# Substitutions in a nanobody against a winged helix-turn-helix protein

The starting design was a nanobody (VHH) set against a winged helix-turn-helix domain-containing protein from Nitrobacteraceae.

Target sequence: MNTTSAMVAELNLKPLTKKTLNYLRHSGALTPLVFWSLYGSMALAQQINELRNAGFKVKTTMKIDEEGSRYPSYTLETA

Starting nanobody: DVQLQASGGGSVQAGGSLRLSCVASQNISIFIVMGWYRQVPGSQRERVALIGFNGINYAGSVEGRFTISRDNAKNSIYLQMNNLKPEDSAVYYCRARTDGSYWGQGTQVTVSS

Co-folded model of the target and the binder:
């Protein structure tokens, strides 16, 4: 996605989706627990899907916590 | 290096109250999530309460009886435990998370019937 197309896509994002994109750009990996902490929301997967539909390249990496449970970690691929 | 010091445990009769404290060696505003866990010998450590920047979560067995709070000025989190029951007896641990995870030493809570 070139810079101009990304700027147009970003303008059309809903507020929570914009916050998600901003986090991915500035802070790196985002997980459901961090998302809940920052925004009080369980809807991270929905935000990632909306970003992908808008043309952003978001990578999912599955990780395992200290209790052995699997969880997703999302990163934004740079252009 | 982050160090967490948990305190406030002790012995109390059922129906009583205790307040746990966890003091961090560094500014806790850097921790995305902090919380309390507890463990009975022979069992896995279980979540009791979590506090984020915009959220609080309790285990169902303690909701309505326990209150977690955060005081950034004192680099501390607290667990107010009211209406204590014998099944609340455990070693309680505080935890702080950034990109890694830090655990405090346990503090024993014993509730007598």
């Amino acid at each position: 996605m070139n810079t101009t197309s990304a700027m147009v896509a970003e303008l059309n994002l809903k507020p929570l989706t914009k916050k998600t994109l901003n986090y991915l750009r500035h802070s790196g990996a985002l997980t459901p627990l961090v998302f809940w902490s920052l925004y009080g929301s369980m809807a991270l997967a929905q935000q990632i899907n909306e970003l992908r539909n808008a043309g952003f390249k978001v990578k999912t990496t599955m990780k395992i916590d200290e209790e052995g449970s699997r969880y997703p970690s999302y990163t934004l691929e740079t252009a | 290096d982050v160090q967490l010091q948990a305190s406030g445990g002790g012995s109390v009769q059922a129906g009583g109250s205790l307040r746990l404290s966890c003091v961090a060696s560094q500014n806790i505003s850097i921790f995305i999530v902090m919380g309390w866990y507890r463990q009975v010998p022979g069992s896995q450590r279980e979540r009791v309460a979590l506090i984020g920047f915009n959220g609080i979560n309790y285990a169902g067995s303690v909701e309505g009886r326990f209150t977690i709070s955060r005081d950034n000025a004192k680099n501390s989190i607290y667990l107010q435990m009211n209406n204590l029951k014998p099944e609340d007896s455990a070693v309680y641990y505080c935890r702080a998370r950034t990109d890694g995870s830090y655990w405090g030493q346990g503090t024993q809570v014993t509730v007598s019937s």

Every structure and binding effect described here was computed, not measured. Numbering runs sequentially along each chain, without an antibody scheme.

The nanobody sat on a helical patch comprising target Leu33, Val34, Trp36, Ser37 and Leu38. CDR1 packed against the first three, CDR2 leaned on Trp36 and hydrogen-bonded to Ser37 and Leu38, and CDR3 reached Leu33 and the loop residue Glu66. Each new design was made from, and compared with, the best so far, called the incumbent. All substitutions were in the nanobody.

## p.Arg97Gln

Arg97 in CDR3 packed against target Leu33. The p.Arg97Gln form was predicted to grip the target far less tightly. No reliable pose emerged; glutamine may have offered the leucine less surface than arginine's long stem did.

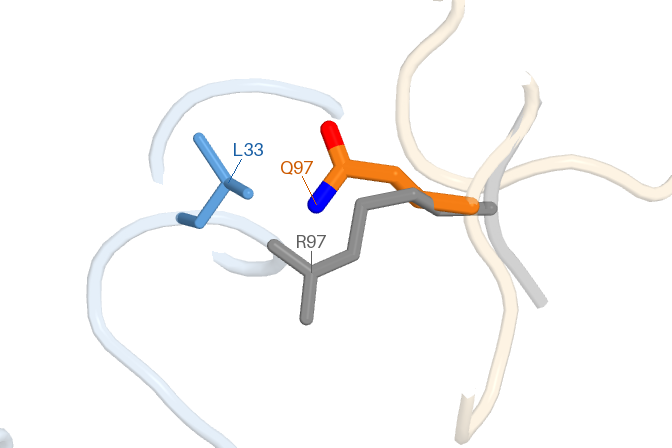
p.Arg97Gln overlaid on the incumbent's pose near target Leu33, with the old side chain gray, the new one orange and target residues blue. Dashes in these pictures mark polar contacts in a single prediction; some don't hold up in repeat predictions, and the text doesn't count them.

## p.Val33Trp

Val33 in CDR1 nestled against target Leu33 and Trp36. The p.Val33Trp variant's predicted affinity sank far below the incumbent's. Its placement was uncertain, plausibly because an indole ring was too large for that space.

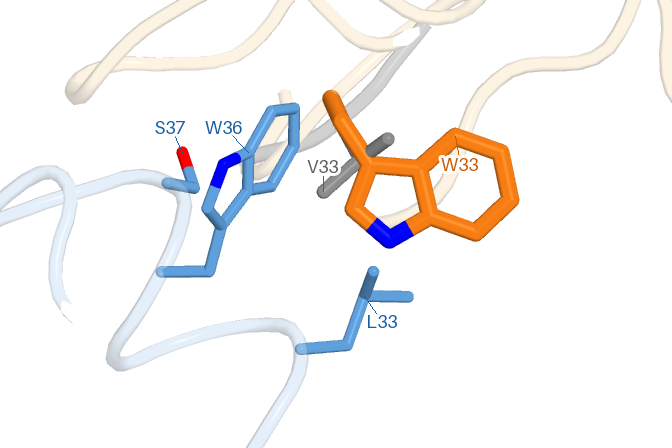
p.Val33Trp overlaid on the incumbent's pose, with target Leu33, Trp36 and Ser37.

## p.Leu50Phe/p.Asn57Tyr

Leu50 and Asn57 in CDR2 both rested on target Trp36. When both became aromatic, computed binding was essentially unchanged. Each new ring only grazed Trp36, so the added bulk apparently supplied no useful stacking. The incumbent stayed.

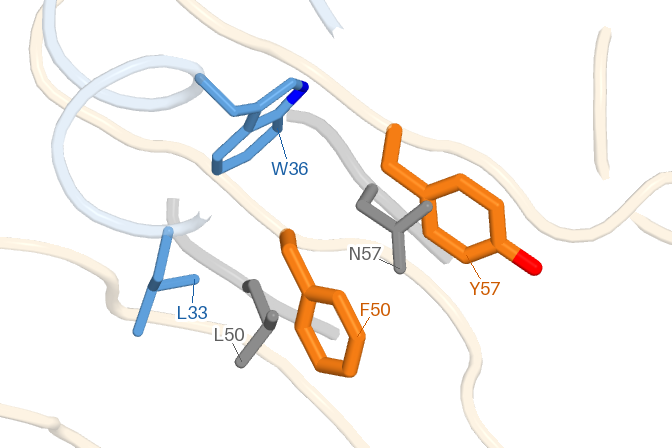
p.Leu50Phe/p.Asn57Tyr beside target Leu33 and Trp36.

## p.Ser101Asp

Ser101 in CDR3 lightly touched target Glu66. The aspartate form was expected to hold the target much more weakly. It had no dependable pose, and repulsion between neighbouring carboxylates was a likely cause.

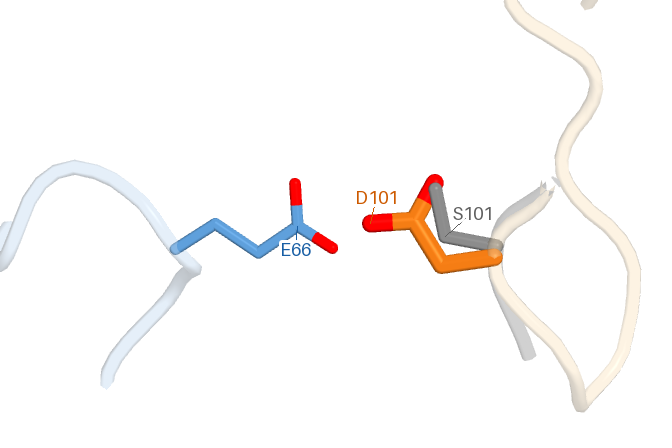
p.Ser101Asp overlaid on the incumbent's pose, with target Glu66.

## p.Phe53Ala

Phe53 in CDR2 hydrogen-bonded through its backbone to target Ser37 and laid its ring on Leu38. The alanine variant's modelled affinity fell plainly below the incumbent's, and its position was unresolved. Alanine retains the backbone groups, so the lost ring probably mattered.

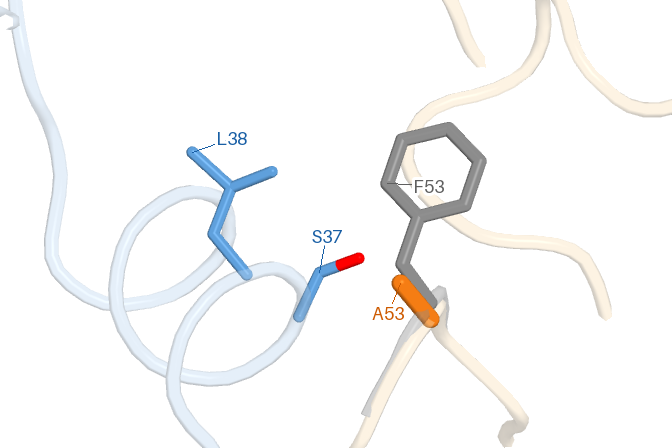
p.Phe53Ala beside target Ser37 and Leu38.

## p.Val33Lys/p.Gly55Ser

Val33 packed on target Leu33 and Trp36, while Gly55 in CDR2 brushed Trp36 and Ser37. Substituting lysine and serine brought a steep predicted decline, with no trustworthy pose. A long, charged lysine would suit that hydrophobic spot poorly, although this pair could not separate the two effects.

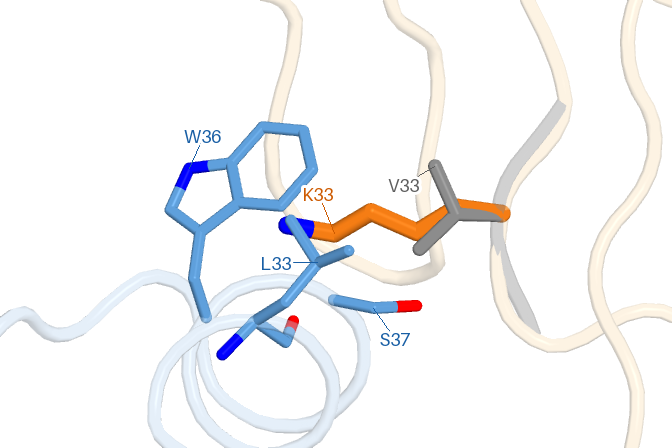
p.Val33Lys overlaid on the incumbent's pose, with target Leu33, Trp36 and Ser37.

## p.Gly52Tyr/p.Arg95Tyr

Gly52 in CDR2 skimmed target Trp36 and Ser37, and Arg95 in CDR3 formed a salt bridge with Glu66. The double-tyrosine form was predicted to grip far more loosely and could not be placed reliably. Crowding at position 52, loss of the charge pair, or both could have been responsible.

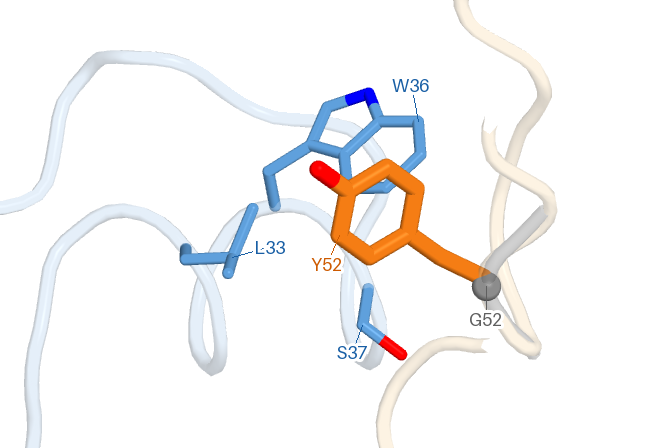
p.Gly52Tyr overlaid on the incumbent's pose, with target Leu33, Trp36 and Ser37.

## p.Phe53His

Phe53 covered target Leu38 and made backbone bonds to Ser37. The histidine variant's computed affinity stayed level with the incumbent's, which was retained. His53 preserved all these contacts, suggesting that a smaller, more polar ring sufficed.

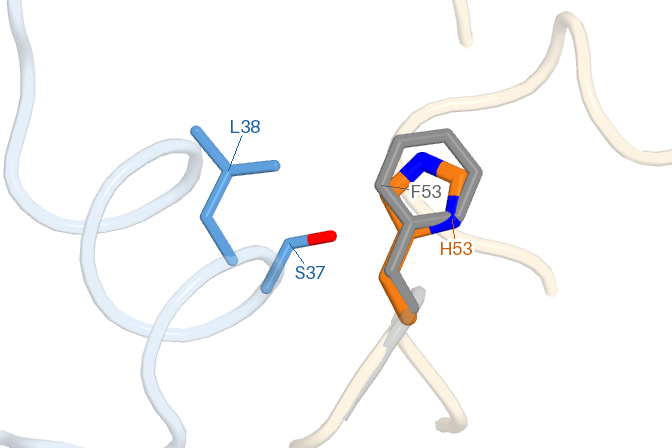
p.Phe53His beside target Ser37 and Leu38.

## p.Asn54Tyr/p.Gly55Leu

Asn54 in CDR2 bonded backbone to backbone with target Ser37 and through its side chain to the Leu38 backbone; Gly55 barely met Trp36 and Ser37. Introducing tyrosine and leucine caused a large drop in predicted binding. No clear pose remained, perhaps because the pair removed a hydrogen-bonding amide and crowded the loop.

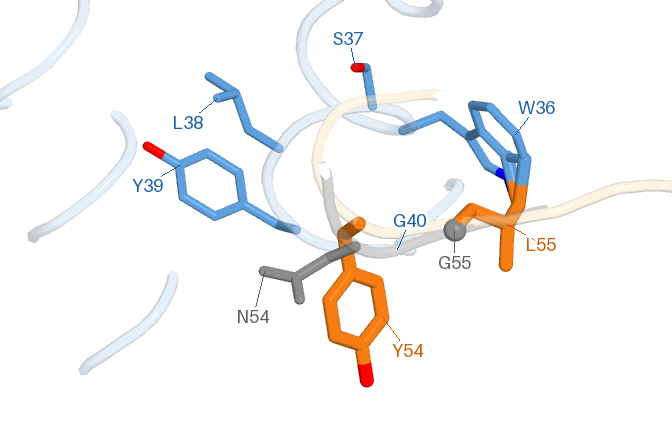
p.Asn54Tyr/p.Gly55Leu beside target residues Trp36 through Gly40.

## p.Ile51Asp/p.Phe53Leu

Ile51 in CDR2 grazed target Trp36, while Phe53 engaged Ser37 and Leu38. The form bearing aspartate and leucine was modelled as gripping much less tightly, without a settled pose. Position 51 usually faces a nanobody's core, where charge is costly, but losing the ring at 53 may also have contributed.

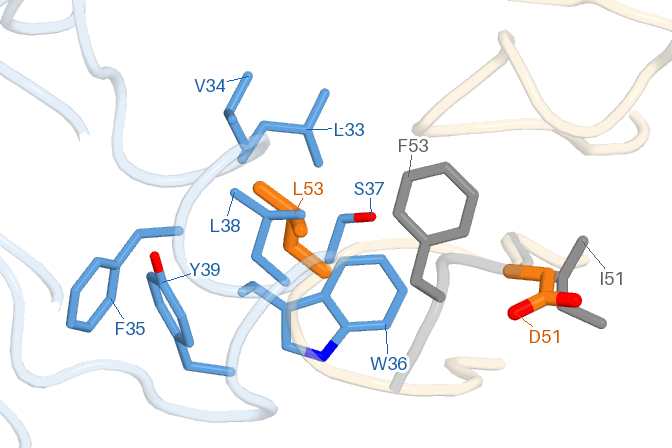
p.Ile51Asp/p.Phe53Leu overlaid on the incumbent's pose, with target residues Leu33 through Tyr39.

## p.Asn54Met

Asn54 hydrogen-bonded to the backbone of target Ser37 and Leu38. The methionine variant's expected affinity dropped far below the incumbent's, and its pose was doubtful. Methionine cannot replace the amide's hydrogen bonding, so this single substitution suggested a need for asparagine's polar group.

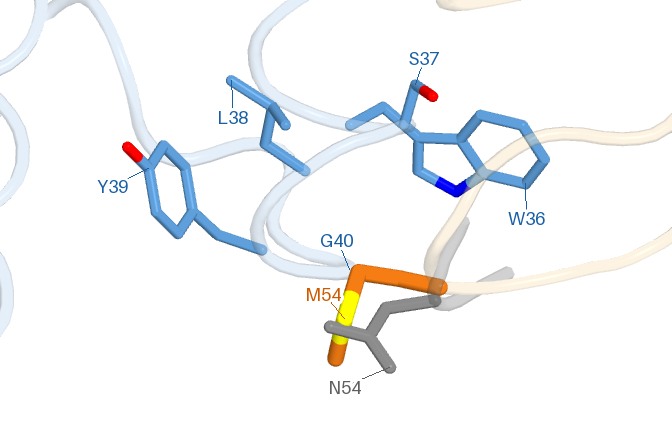
p.Asn54Met beside target residues Trp36 through Gly40.

## p.Gly55Trp/p.Ser101Asn

Gly55 lay just against target Trp36 and Ser37, and Ser101 against Glu66. With tryptophan and asparagine in their places, computed binding declined sharply and no convincing pose appeared. Tryptophan may have overfilled the gap, though the asparagine could not be excluded as a cause.

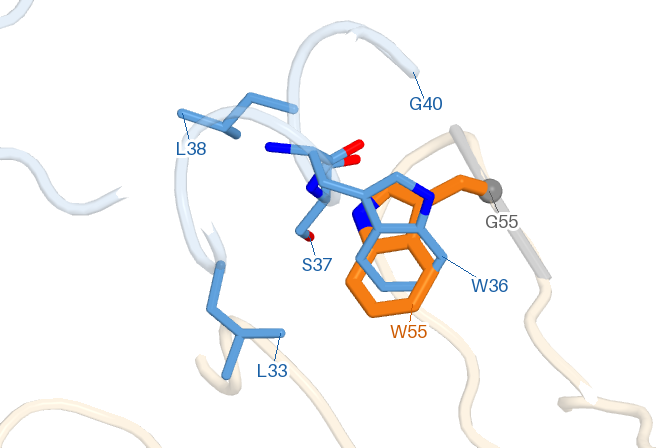
p.Gly55Trp overlaid on the incumbent's pose, with target Trp36, Ser37 and their neighbours.

## p.Arg97His

Arg97 lay against target Leu33. The histidine form was predicted to grip far less firmly, and its placement was unreliable. Like glutamine, histidine shortened the side chain and largely removed its charge; either might have mattered in this setting.

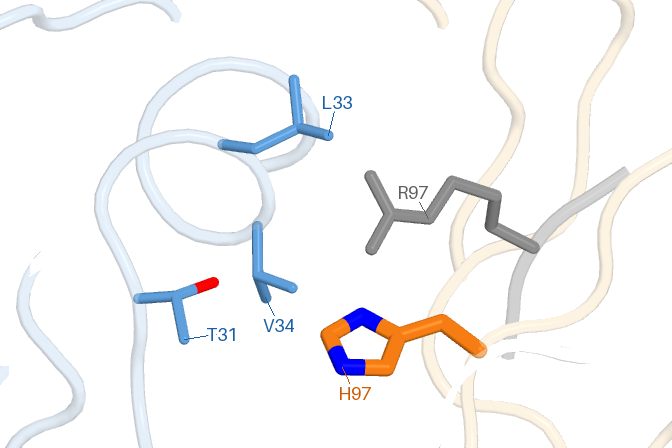
p.Arg97His beside target Thr31, Leu33 and Val34.

## p.Val33Ala/p.Phe53His

Val33 packed on target Leu33 and Trp36, and Phe53 contacted Ser37 and Leu38. This variant's predicted affinity rose plainly above the incumbent's, and both substitutions were carried forward.

Ala33 only brushed its former partners, but nanobody Ile32 gained packing on target Leu33. His53 kept the backbone bonds and packed on Ser37 as well as Leu38. A smaller residue at 33 may have let CDR1 settle closer. Histidine alone had been neutral, but alanine was never tried alone, so the gain may have required both.

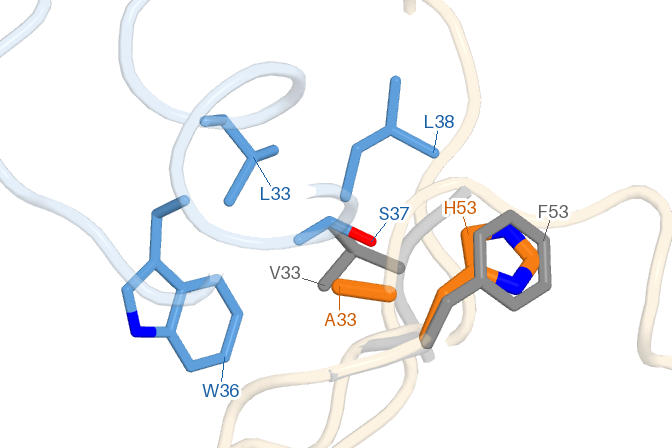
p.Val33Ala/p.Phe53His beside target Leu33, Trp36, Ser37 and Leu38.

## p.Leu50Tyr

Leu50 packed against target Trp36. Changing it to tyrosine produced a large modelled decline and no credible pose. Phenylalanine had been tolerated alongside p.Asn57Tyr, so size alone was an unlikely explanation; the hydroxyl or the altered surroundings may have been responsible.

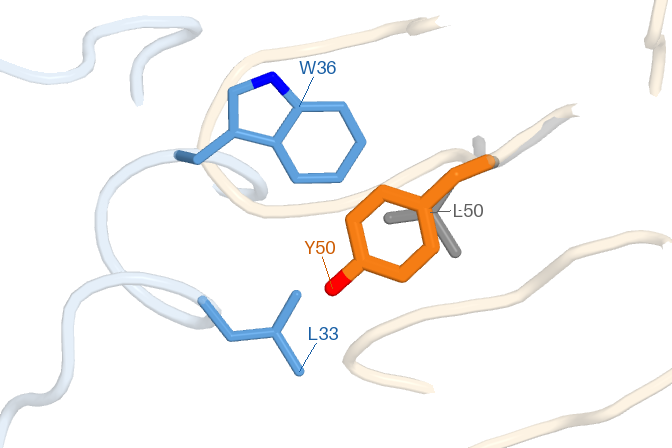
p.Leu50Tyr overlaid on the incumbent's pose, with target Leu33 and Trp36.

## p.Gly55Ser

Gly55 made only glancing contact with target Trp36 and Ser37. The serine form was predicted to grip plainly more tightly and became the incumbent.

Ser55 hydrogen-bonded to the backbone of both residues and packed on Trp36. Its hydroxyl apparently reached these groups without crowding the loop. In hindsight, lysine was the likelier liability in p.Val33Lys/p.Gly55Ser.

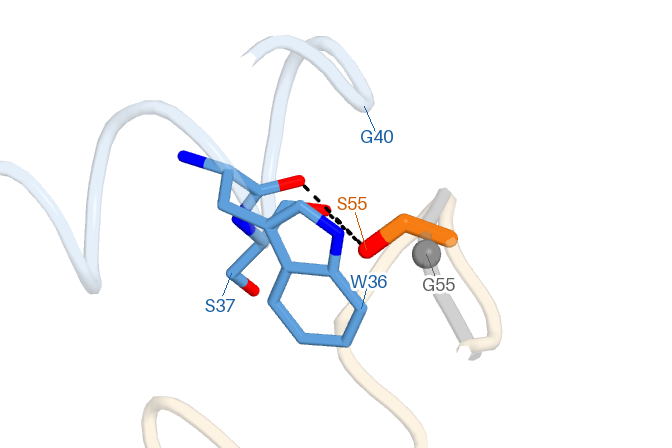
p.Gly55Ser beside target Trp36, Ser37 and Gly40.

## p.Ile32Val/p.Arg97Gln

Ile32 in CDR1 packed on target Leu33 and Val34 and made a backbone bond to Ser37; Arg97 also touched Leu33. The variant's computed affinity stayed about level, leaving the incumbent in place.

Val32 and Gln97 kept those contacts. Glutamine had been very costly in the starting design, so the strengthened interface, or the accompanying valine, may have reduced the dependence on arginine.

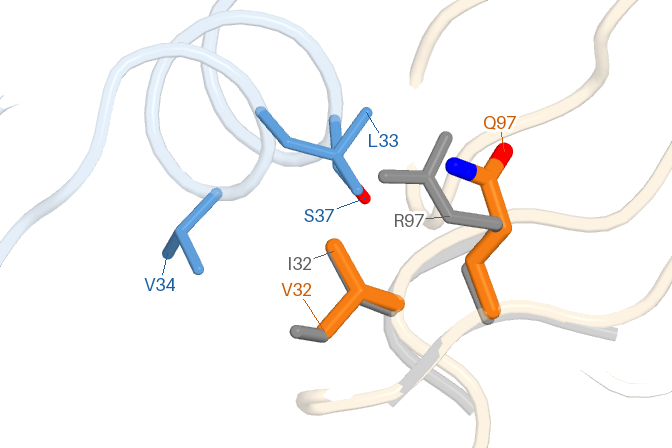
p.Ile32Val/p.Arg97Gln beside target Leu33, Val34 and Ser37.

## p.Ile32Val/p.Thr98Asp

Ile32 contacted target Leu33, Val34 and Ser37, whereas Thr98 in CDR3 had no steady partner. Substituting valine and aspartate left predicted binding about the same, and neither was kept. Val32 preserved the contacts and Asp98 stayed clear of the target, which probably explained the tolerance. Nanobody Ser101 gained packing on target Glu66, without evident benefit.

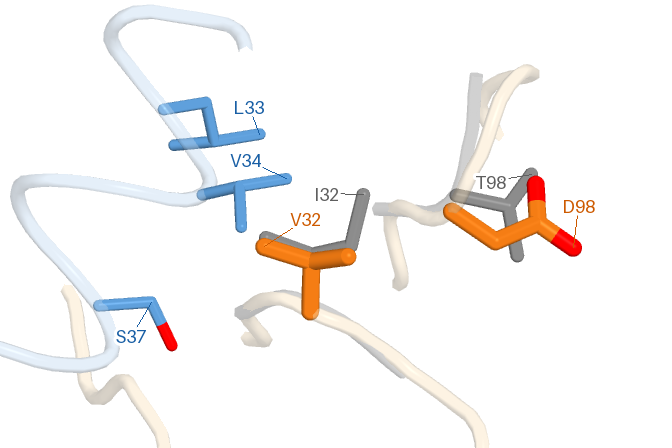
p.Ile32Val/p.Thr98Asp with target Leu33, Val34 and Ser37.

## p.Leu50Ile/p.Ser55Tyr

Leu50 and Ser55 both packed on target Trp36, and Ser55 bonded to the backbone of Trp36 and Ser37. The form with isoleucine and tyrosine was expected to grip far less tightly and lacked a reliable pose. Tyrosine probably could not reproduce serine's short-range bonds, although isoleucine's different branching may also have hurt.

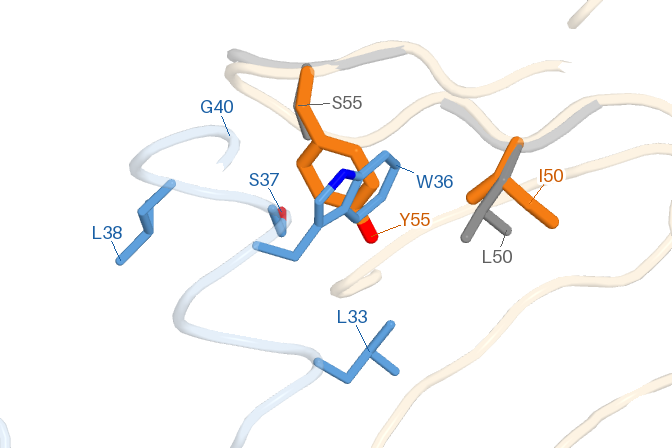
p.Leu50Ile/p.Ser55Tyr overlaid on the incumbent's pose, with target Trp36, Ser37 and their neighbours.

## The resulting design and the target's preferences

The best design carried p.Val33Ala/p.Phe53His/p.Gly55Ser and was predicted to bind far better than the starting one, with moderate confidence in its interface.

Final nanobody: DVQLQASGGGSVQAGGSLRLSCVASQNISIFIAMGWYRQVPGSQRERVALIGHNSINYAGSVEGRFTISRDNAKNSIYLQMNNLKPEDSAVYYCRARTDGSYWGQGTQVTVSS

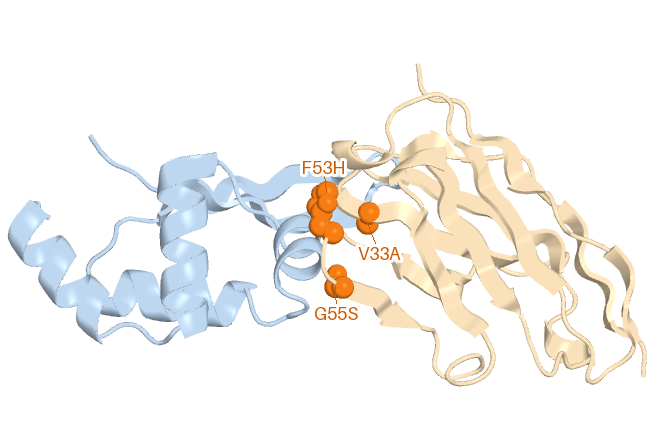
The whole final complex, with the target pale blue, the nanobody pale orange and side chains differing from the start as orange spheres.

The predictions favored a close fit to the target's helix, secured by CDR2 hydrogen bonds. This meant a ring at nanobody position 53 over target Leu38, asparagine at 54 and serine at 55, together engaging the backbone from Trp36 to Leu38. Nanobody Leu50 and Asn57 packed on target Trp36, and enlarging both gained nothing.

Against target Leu33 and Val34, the models favored a branched hydrophobic residue at 32, with isoleucine or valine serving, and a small one at 33. Arginine was the safest choice at 97, though its importance depended on context. At the target's acidic loop, nanobody Arg95 finally paired with Glu67 instead of Glu66, while Ser101 hydrogen-bonded to Glu66.

The predictions argued against large or charged residues at 33, removing the ring at 53 or the amide at 54, tyrosine at 50 and acid at 101. Bulk at 52 or 55, charge at 51 and loss of Arg95 also appeared best avoided, although these were seen only in paired substitutions.